# A two-helix minibinder against a cofilin homolog

The starting design was a 71-residue minibinder with two helices and a connecting loop, laid against a cofilin/actin-depolymerizing factor homolog from the obscura group. Nothing here was measured; all structures and effects were predicted.

Target sequence: MMESGIQITRDSKDAFEEIWKKRTHRYAVFAVQENREIIVDALGKRDASYDDFLADLQGEQDEDGACQCRFAIYDFEYEHHFKPMDSSTSKLKLILVLWCPEQARIRDKMIYSSSMCSIIRAFIGVQKYIQANNLDDISREAVEMQLRAMDKD

Starting binder: QRDDDDDDEDEAAKRLWKFFRKFFRAYSNGQRDFADFDYDGNRRFIAFLAFFDAIFERILARELEREARHR

Modelled complex:
Amino acid sequence: MMESGIQITRDSKDAFEEIWKKRTHRYAVFAVQENREIIVDALGKRDASYDDFLADLQGEQDEDGACQCRFAIYDFEYEHHFKPMDSSTSKLKLILVLWCPEQARIRDKMIYSSSMCSIIRAFIGVQKYIQANNLDDISREAVEMQLRAMDKD
Amino acid sequence: QRDDDDDDEDEAAKRLWKFFRKFFRAYSNGQRDFADFDYDGNRRFIAFLAFFDAIFERILARELEREARHR
Repeated sequence: MMESGIQITRDSKDAFEEIWKKRTHRYAVFAVQENREIIVDALGKRDASYDDFLADLQGEQDEDGACQCRFAIYDFEYEHHFKPMDSSTSKLKLILVLWCPEQARIRDKMIYSSSMCSIIRAFIGVQKYIQANNLDDISREAVEMQLRAMDKD
Repeated sequence: QRDDDDDDEDEAAKRLWKFFRKFFRAYSNGQRDFADFDYDGNRRFIAFLAFFDAIFERILARELEREARHR
């Protein structure tokens, strides 16, 4: 039997299916609880904006600014241009984001980093893995650039 | 005040995290949209994650033993 230090809840598995399979949702943000359980922290409808996602990824915003790590799944839509025919096609890529802001506690960073193995095994179908330590790492433009770079090969 | 062992583990965790961050970024930057997926690259990434998880589990186990001695 494989090691099972991290437990992924039914709700988390259902959220993943709502995103990549059923296409009812755009993204989900996941948190690791102290009992080593991965839960849904936020869930974005299919018409949610990227700014909605970035807000949910960062969580509650207060004067003291809590810095917490998160996982996220985002079904990212972007335009792919075929220059020979001057045409474009909408493409979707399922991305997994490891959000580890620089100011997060080291214990939090370690818990989330060590949980990656379980996340990858549970969420089959993810096409791109991104570690983001600040908002510039996960801006819409940064993600688009990385996905288009994958397309060129 | 915490003993020197806690401070050493915290520093070791920071070094391990920096290594993880660098490795993750290297893998991410090398991903390509080839065929159904980069099978060999993905296997090395998963193996690295499993190795990293094993190190973390040893650290956690030592903390649990320390807590048990305080019962």

The binder's first helix ran across a target helix (Ile106 to Ile120) and the neighboring strand (Lys128 to Ala132). Its second helix followed the same target helix, and its loop reached the target's Gln127 and Met150. Each step introduced mutations into the template, meaning the best design up to that point. All mutations were in the binder.

## Aromatic positions and the helix ends

Step 1 combined F19I in the first helix with F37V in the loop. Neither phenylalanine had touched the target steadily. Per the model, the pair probably enhanced recognition, and it was carried forward. The new residues made no steady contact either, but packing on the target's Met110 passed from the binder's Leu16 and Phe52 to Ile59 and Leu60. The helices may have settled differently, though neither mutation could be credited alone.

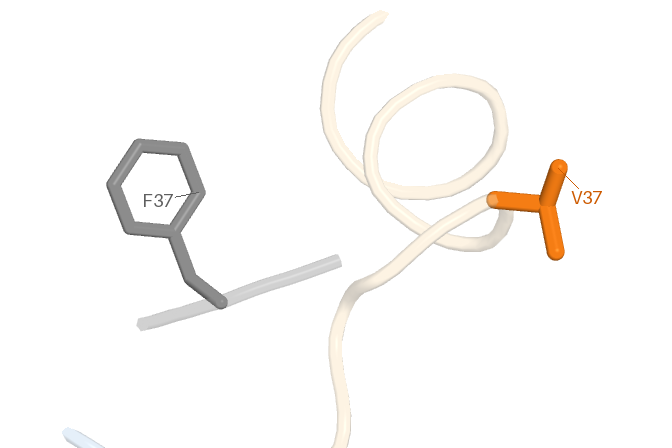
F37V, with the old binder laid onto the new pose and no target residue near enough to draw; close-ups show old side chains in gray, new ones in orange and target residues in blue. Each close-up shows one of several predicted models, with close polar atoms joined by dashes; the description keeps to bonds found in a majority of the models.

Step 2 introduced F24D in the first helix, where the ring had packed against the target's Leu98, Met116, Tyr129, Ile130 and Gln131. The mutation sharply lowered predicted affinity. No reliable pose emerged, probably because a short, charged side chain could not fill this largely nonpolar pocket and would be costly to bury.

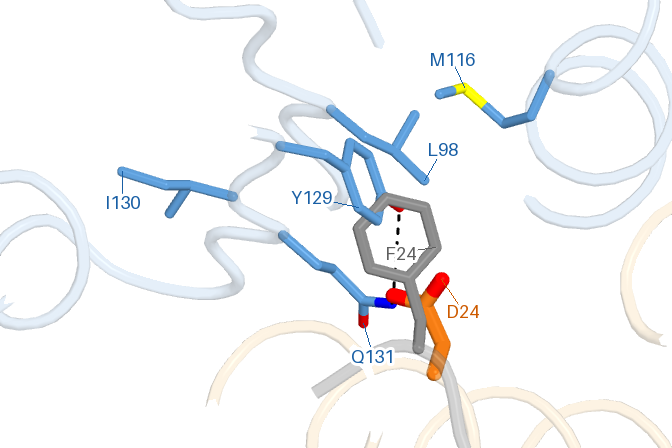
F24D with target Leu98, Met116, Tyr129, Ile130 and Gln131.

Step 3 paired F20L with E67I. Phe20, in the first helix, had rested on the target's Leu98 and Ser113, while Glu67, near the end of the second, had formed a salt bridge with Arg107. The variant's computed binding fell far short of the template's. It could not be placed with confidence, and the loss of the ring, the charge or both may have been responsible.

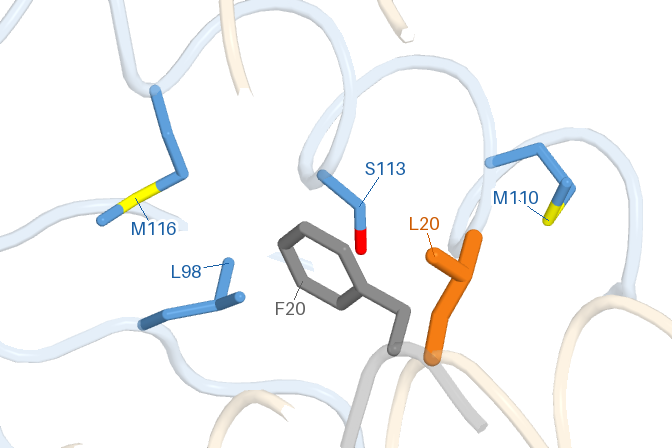
F20L with target Leu98, Met110, Ser113 and Met116.

## The loop and the helix flanks

Step 4 lengthened a loop residue with D33E. Asp33 had formed a salt bridge with the target's Lys93, packed and hydrogen-bonded backbone to backbone with Met150, and lain near the like-charged Asp151. For predicted binding, the mutation was about neutral, and it was not kept. Glutamate paired with Lys91 instead, while the backbone bond and the nearby like charge remained, suggesting a roughly even exchange.

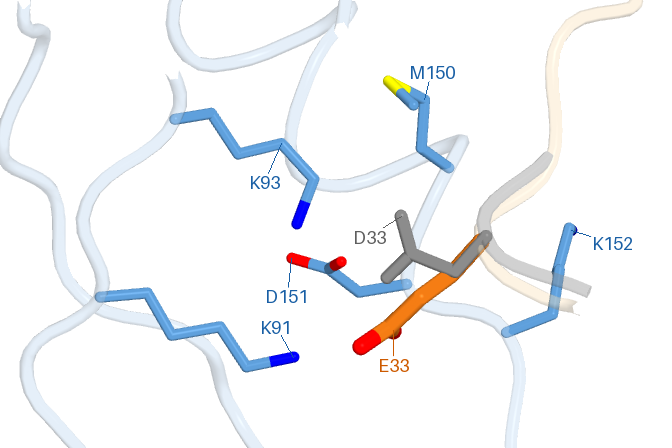
D33E with target Lys91, Lys93, Met150, Asp151 and Lys152.

Step 5 placed E57D and L64Y in the second helix. Glu57 had formed a salt bridge with the target's Arg36 and had packed and hydrogen-bonded with Ser114; Leu64 had only grazed Arg107. Modelled binding stayed about level, as did the template. Asp57 kept the salt bridge but lost Ser114, and Tyr64 found no steady partner. The retained charge may have sufficed, helped perhaps by a new hydrogen bond from the binder's Trp17 to Ser113.

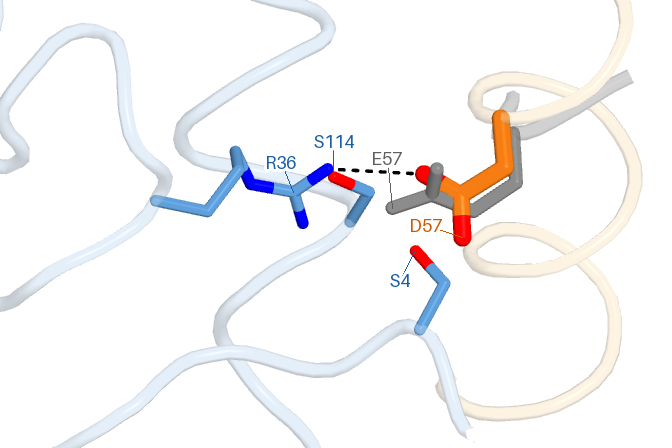
E57D with target Ser4, Arg36 and Ser114.

Step 6 combined A13E and I59A, one in each helix, at positions that had both packed on the target's Met110. The pair left predicted binding essentially unchanged and was set aside. Glu13 kept that packing and added a salt bridge to Arg107. Ala59 lost contact, but the binder's Leu16 and Phe52 returned to Met110, so gains and losses may have balanced.

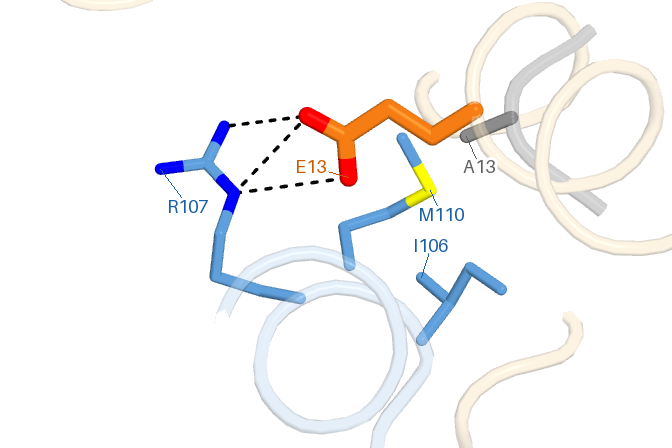
A13E with target Ile106, Arg107 and Met110.

Step 7 introduced Q31M in the loop. The glutamine had packed on the target's Lys128 and hydrogen-bonded to the backbone of Gln127 and Tyr129. According to the model, the mutation probably improved recognition, and it joined the template. Methionine gave up those bonds and packed on both Lys128 and Tyr129, where a flexible, nonpolar chain plausibly suited the lysine's hydrocarbon stem and the tyrosine ring. Elsewhere, the binder's Asp33 exchanged its Lys93 salt bridge for a hydrogen bond to Gln127, and Trp17 bonded to Ser113.

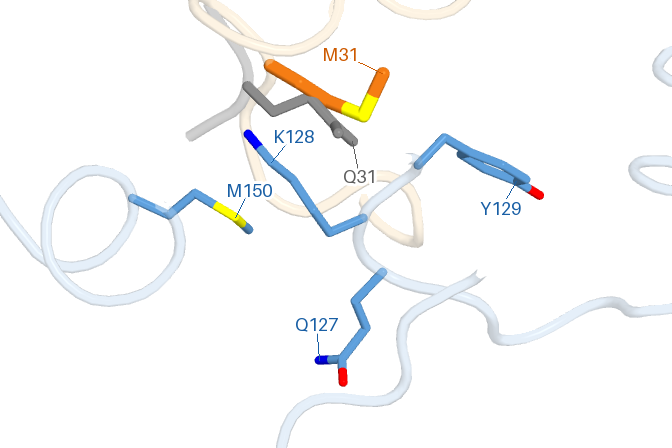
Q31M with target Gln127, Lys128, Tyr129 and Met150.

## The first helix and the adjoining loop

Step 8 tested F24H at the phenylalanine seated among the target's Leu98, Met116 and Tyr129 to Gln131. Its effect was a steep drop in computed affinity. Histidine packed and hydrogen-bonded with Gln131 but lost the rest of the pocket. Together with F24D, this suggested that the site needed nonpolar bulk, which a smaller, polar ring did not supply.

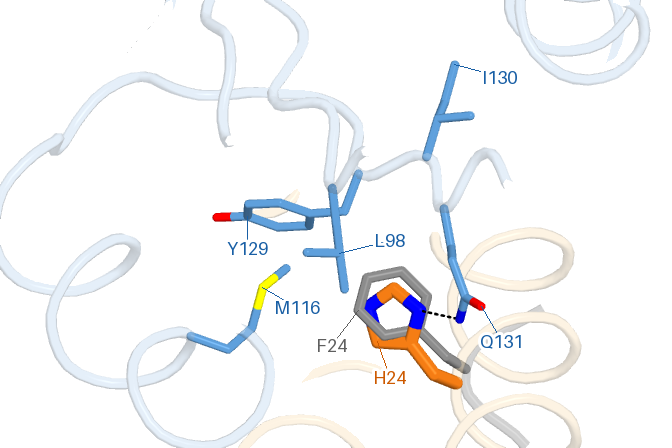
F24H with target Leu98, Met116, Tyr129, Ile130 and Gln131.

Step 9 combined A13L with D38V. Ala13 had packed on the target's Met110, and Asp38, in the loop, had no steady partner. In predicted binding, the variant greatly underperformed the template. Leu13 touched both Arg107 and Met110, Val38 made no steady contact, and the binder's Met31 came away from Lys128 and Tyr129. Because position 13 had accommodated the larger glutamate in step 6, a disturbed loop was a plausible cause, although leucine could not be excluded.

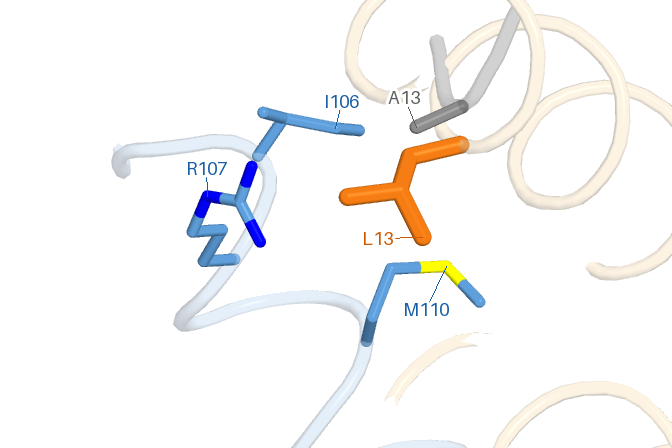
A13L with target Ile106, Arg107 and Met110.

Step 10 shortened two side chains with R25A and F34A. Arg25 had hydrogen-bonded to the target's Asn133 and formed a salt bridge with Asp137. Phe34, in the loop, had packed on Ile120, Gln127 and Tyr129 and shared a backbone hydrogen bond with Gln127. As far as modelled binding went, the pair was highly detrimental. Ala25 lost steady contact, and Ala34 merely brushed Val126 and Tyr129. A polar anchor and a nonpolar one disappeared together, so their shares of the loss were unresolved.

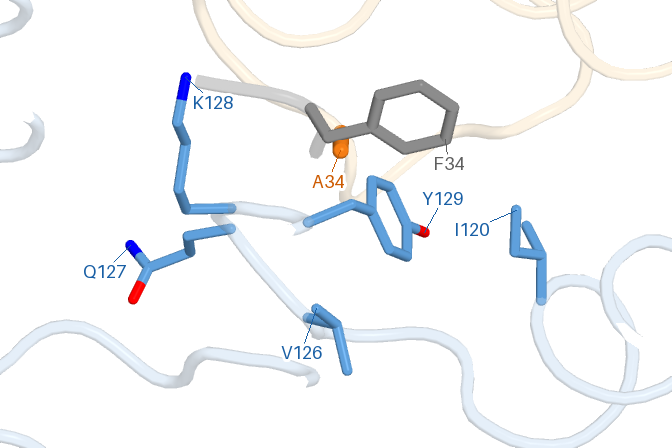
F34A with target Ile120, Val126, Gln127, Lys128 and Tyr129.

## The loop and the second helix

Step 11 paired M31T with E57R. Met31 had packed on the target's Lys128 and Tyr129, while Glu57 had engaged Arg36 and Ser114. Predicted binding held roughly steady, and neither mutation was retained. Thr31 hydrogen-bonded to Lys128. Arg57 lost the salt bridge but still packed on Ser114 and formed hydrogen bonds with the target's Ser4. These new polar contacts may have offset the losses, which included packing on Ile120.

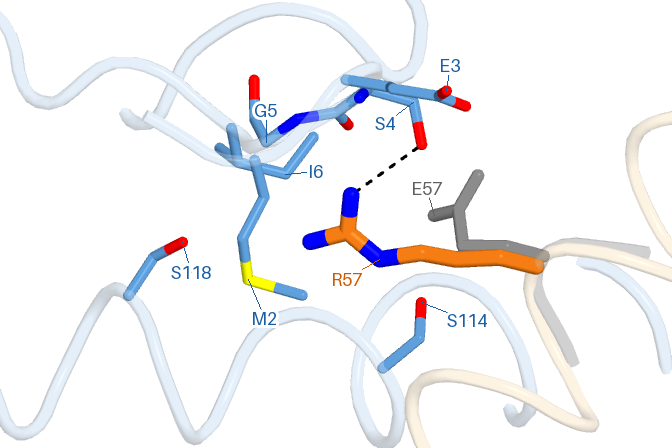
E57R with the target's Met2 to Ile6, Ser114 and Ser118.

Step 12 introduced A35G at a loop residue that had lightly touched the target's Val126 and Gln127. The mutation weakened computed binding and was dropped. Glycine made no steady contact, and the binder's Asp33 lost its hold on Gln127. Glycine's greater backbone freedom may have loosened the loop.

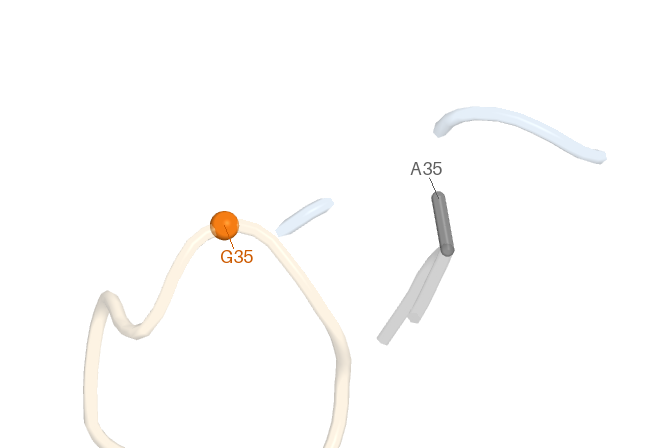
A35G, with the old binder laid onto the new pose and no target residue within drawing range.

Step 13 reversed a loop charge with R32E. The arginine had only skimmed the target's Gln127 and Met150. Per the model, the mutation probably impaired recognition severely. Glutamate skimmed the same residues, so the contacts did not explain the result. An effect on loop shape or longer-range electrostatics was possible.

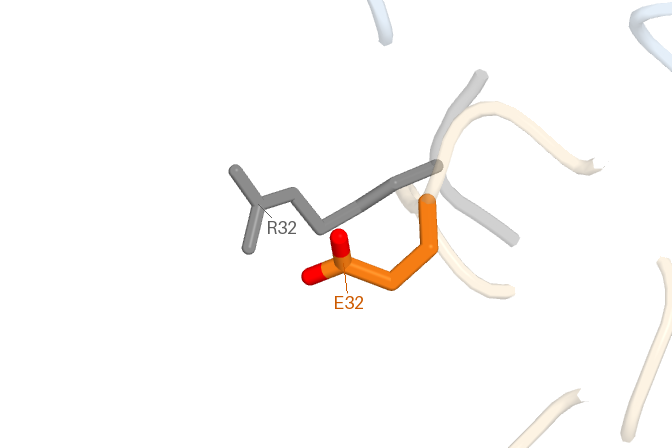
R32E, with no target residue near enough to be shown.

Step 14 combined R32A, at the same lightly touching arginine, with F56Y, whose ring had packed on the target's Met110 and Ser113. Together they greatly reduced predicted affinity. Ala32 grazed Gln127, Lys128 and Met150, while Tyr56 kept Met110 and moved from Ser113 to Ser114. Removal of Arg32 was the feature shared with step 13, but the added tyrosine hydroxyl may also have contributed.

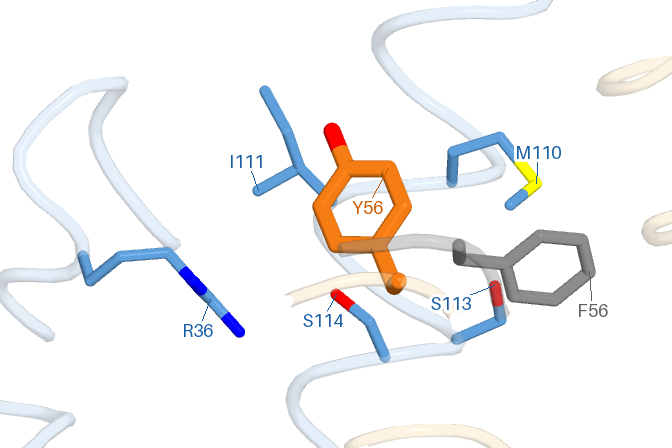
F56Y with target Arg36, Met110, Ile111, Ser113 and Ser114.

## Along the target helix

Step 15 introduced W17D in the first helix. The tryptophan had packed on the target's Cys100, Ile106 and Lys109 and hydrogen-bonded to Ser113. The variant's modelled binding was far below the template's. Aspartate retained only Ile106, and the pose shifted, bringing the binder's Phe20 onto Ile106, Lys109 and Met110. The broad indole, which offered both a packing surface and a hydrogen-bond donor, had probably helped fix the helix's position.

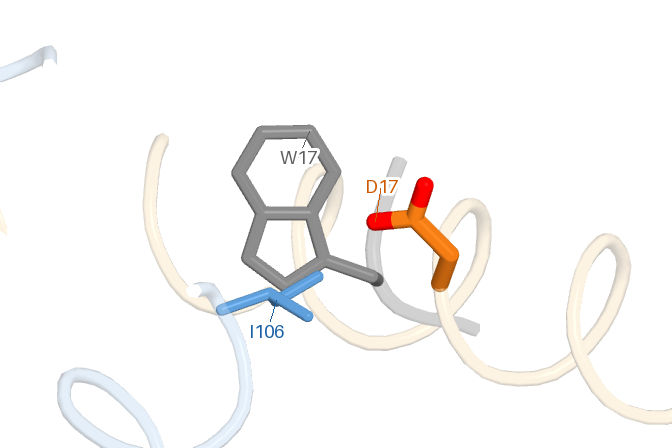
W17D with target Ile106, the old binder laid onto the new pose.

Step 16 paired F20L with L49I. Phe20 had contacted the target's Leu98 and Ser113, and Leu49, in the second helix, had packed on Met116 and Ile120. For predicted binding, the combination was strongly detrimental. As in step 3, no dependable pose was found. The recurrence pointed toward the loss of the Phe20 ring, although F20L was never tested alone and isoleucine, branched close to the backbone, may also have fitted poorly.

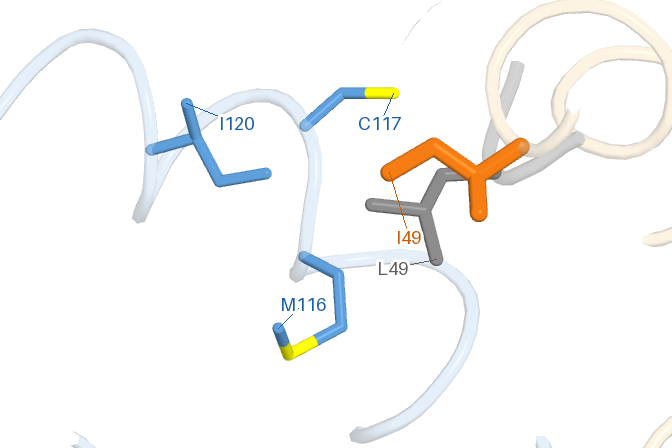
L49I with target Met116, Cys117 and Ile120, the variant laid onto the earlier design's pose.

Step 17 altered adjacent loop residues with D33S and F34K. Asp33 had packed and hydrogen-bonded with the target's Gln127, and Phe34 had bridged Ile120, Gln127 and Tyr129. Computed binding went down steeply. Ser33 only brushed Met150, and Lys34 had no steady partner. As in step 10, a lost ring at position 34 was a likely contributor, though it was again not isolated.

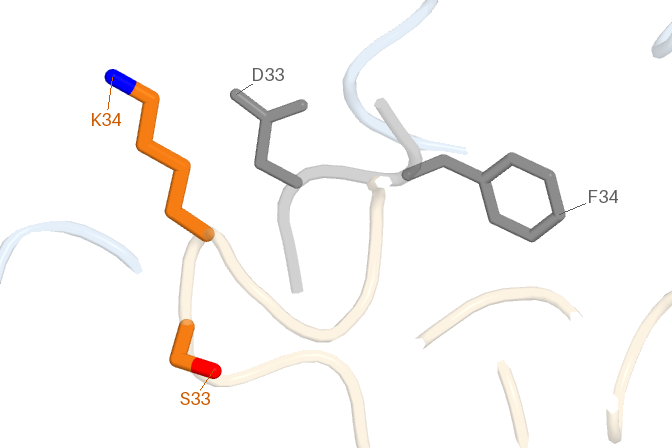
F34K and D33S, with the old binder laid onto the new pose and no target residue close enough to appear.

Step 18 combined K14E in the first helix with D53A in the second. Lys14 had packed on the target's Ile106, and Asp53 on Ser114. The pair strengthened predicted binding and was carried forward. Both contacts persisted, and Glu14 added a salt bridge to Lys109. Placing an acid near that lysine plausibly helped, as may removing a carboxylate that had no charged partner in the target, but the two effects were not separated.

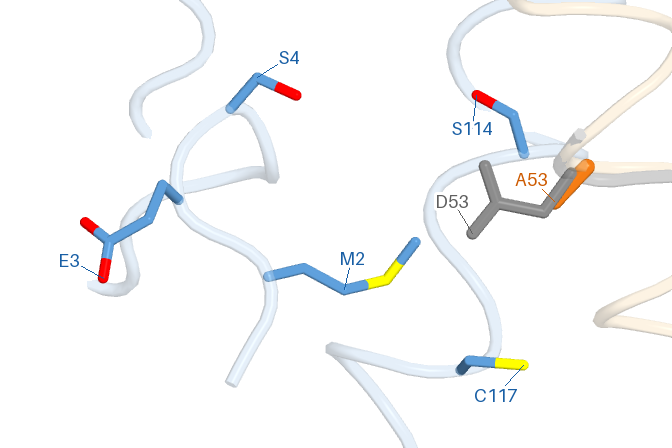
D53A with target Met2, Glu3, Ser4, Ser114 and Cys117.

## The interface as a whole

The best design carried K14E, F19I, Q31M, F37V and D53A. It had a confidently modelled interface and was predicted to bind far better than the starting design.

Final binder: QRDDDDDDEDEAAERLWKIFRKFFRAYSNGMRDFADVDYDGNRRFIAFLAFFAAIFERILARELEREARHR

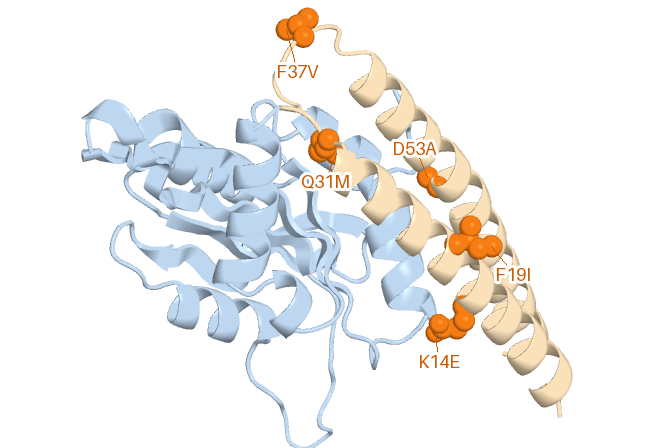
The final complex, with the target in pale blue, the binder in pale orange and side chains that differ from the start as orange spheres.

The predictions favored large aromatic side chains along the binder's first helix. The clearest cases were Trp17, against the target's Cys100, Ile106, Lys109 and Ser113, and Phe24, in the pocket formed by Leu98, Met116 and Tyr129 to Gln131. Paired mutations also supported Phe20 against Leu98 and, in the loop, Phe34 against Ile120 and Tyr129.

Around this core, the models favored methionine at binder position 31, on the target's Lys128 and Tyr129, and an acid at 14, near Lys109, together with alanine at 53. The binder's Arg25, paired with Asp137, and its nonpolar Leu49 and Phe56, on Met116 and Met110, appeared worth keeping, though none was tested alone. Position 57 was more permissive, accepting either charge in paired mutations.

The predictions disfavored small or polar replacements for the core aromatics, glycine at 35 and the loss of Arg32. Loop residues called for care even where they hardly touched the target.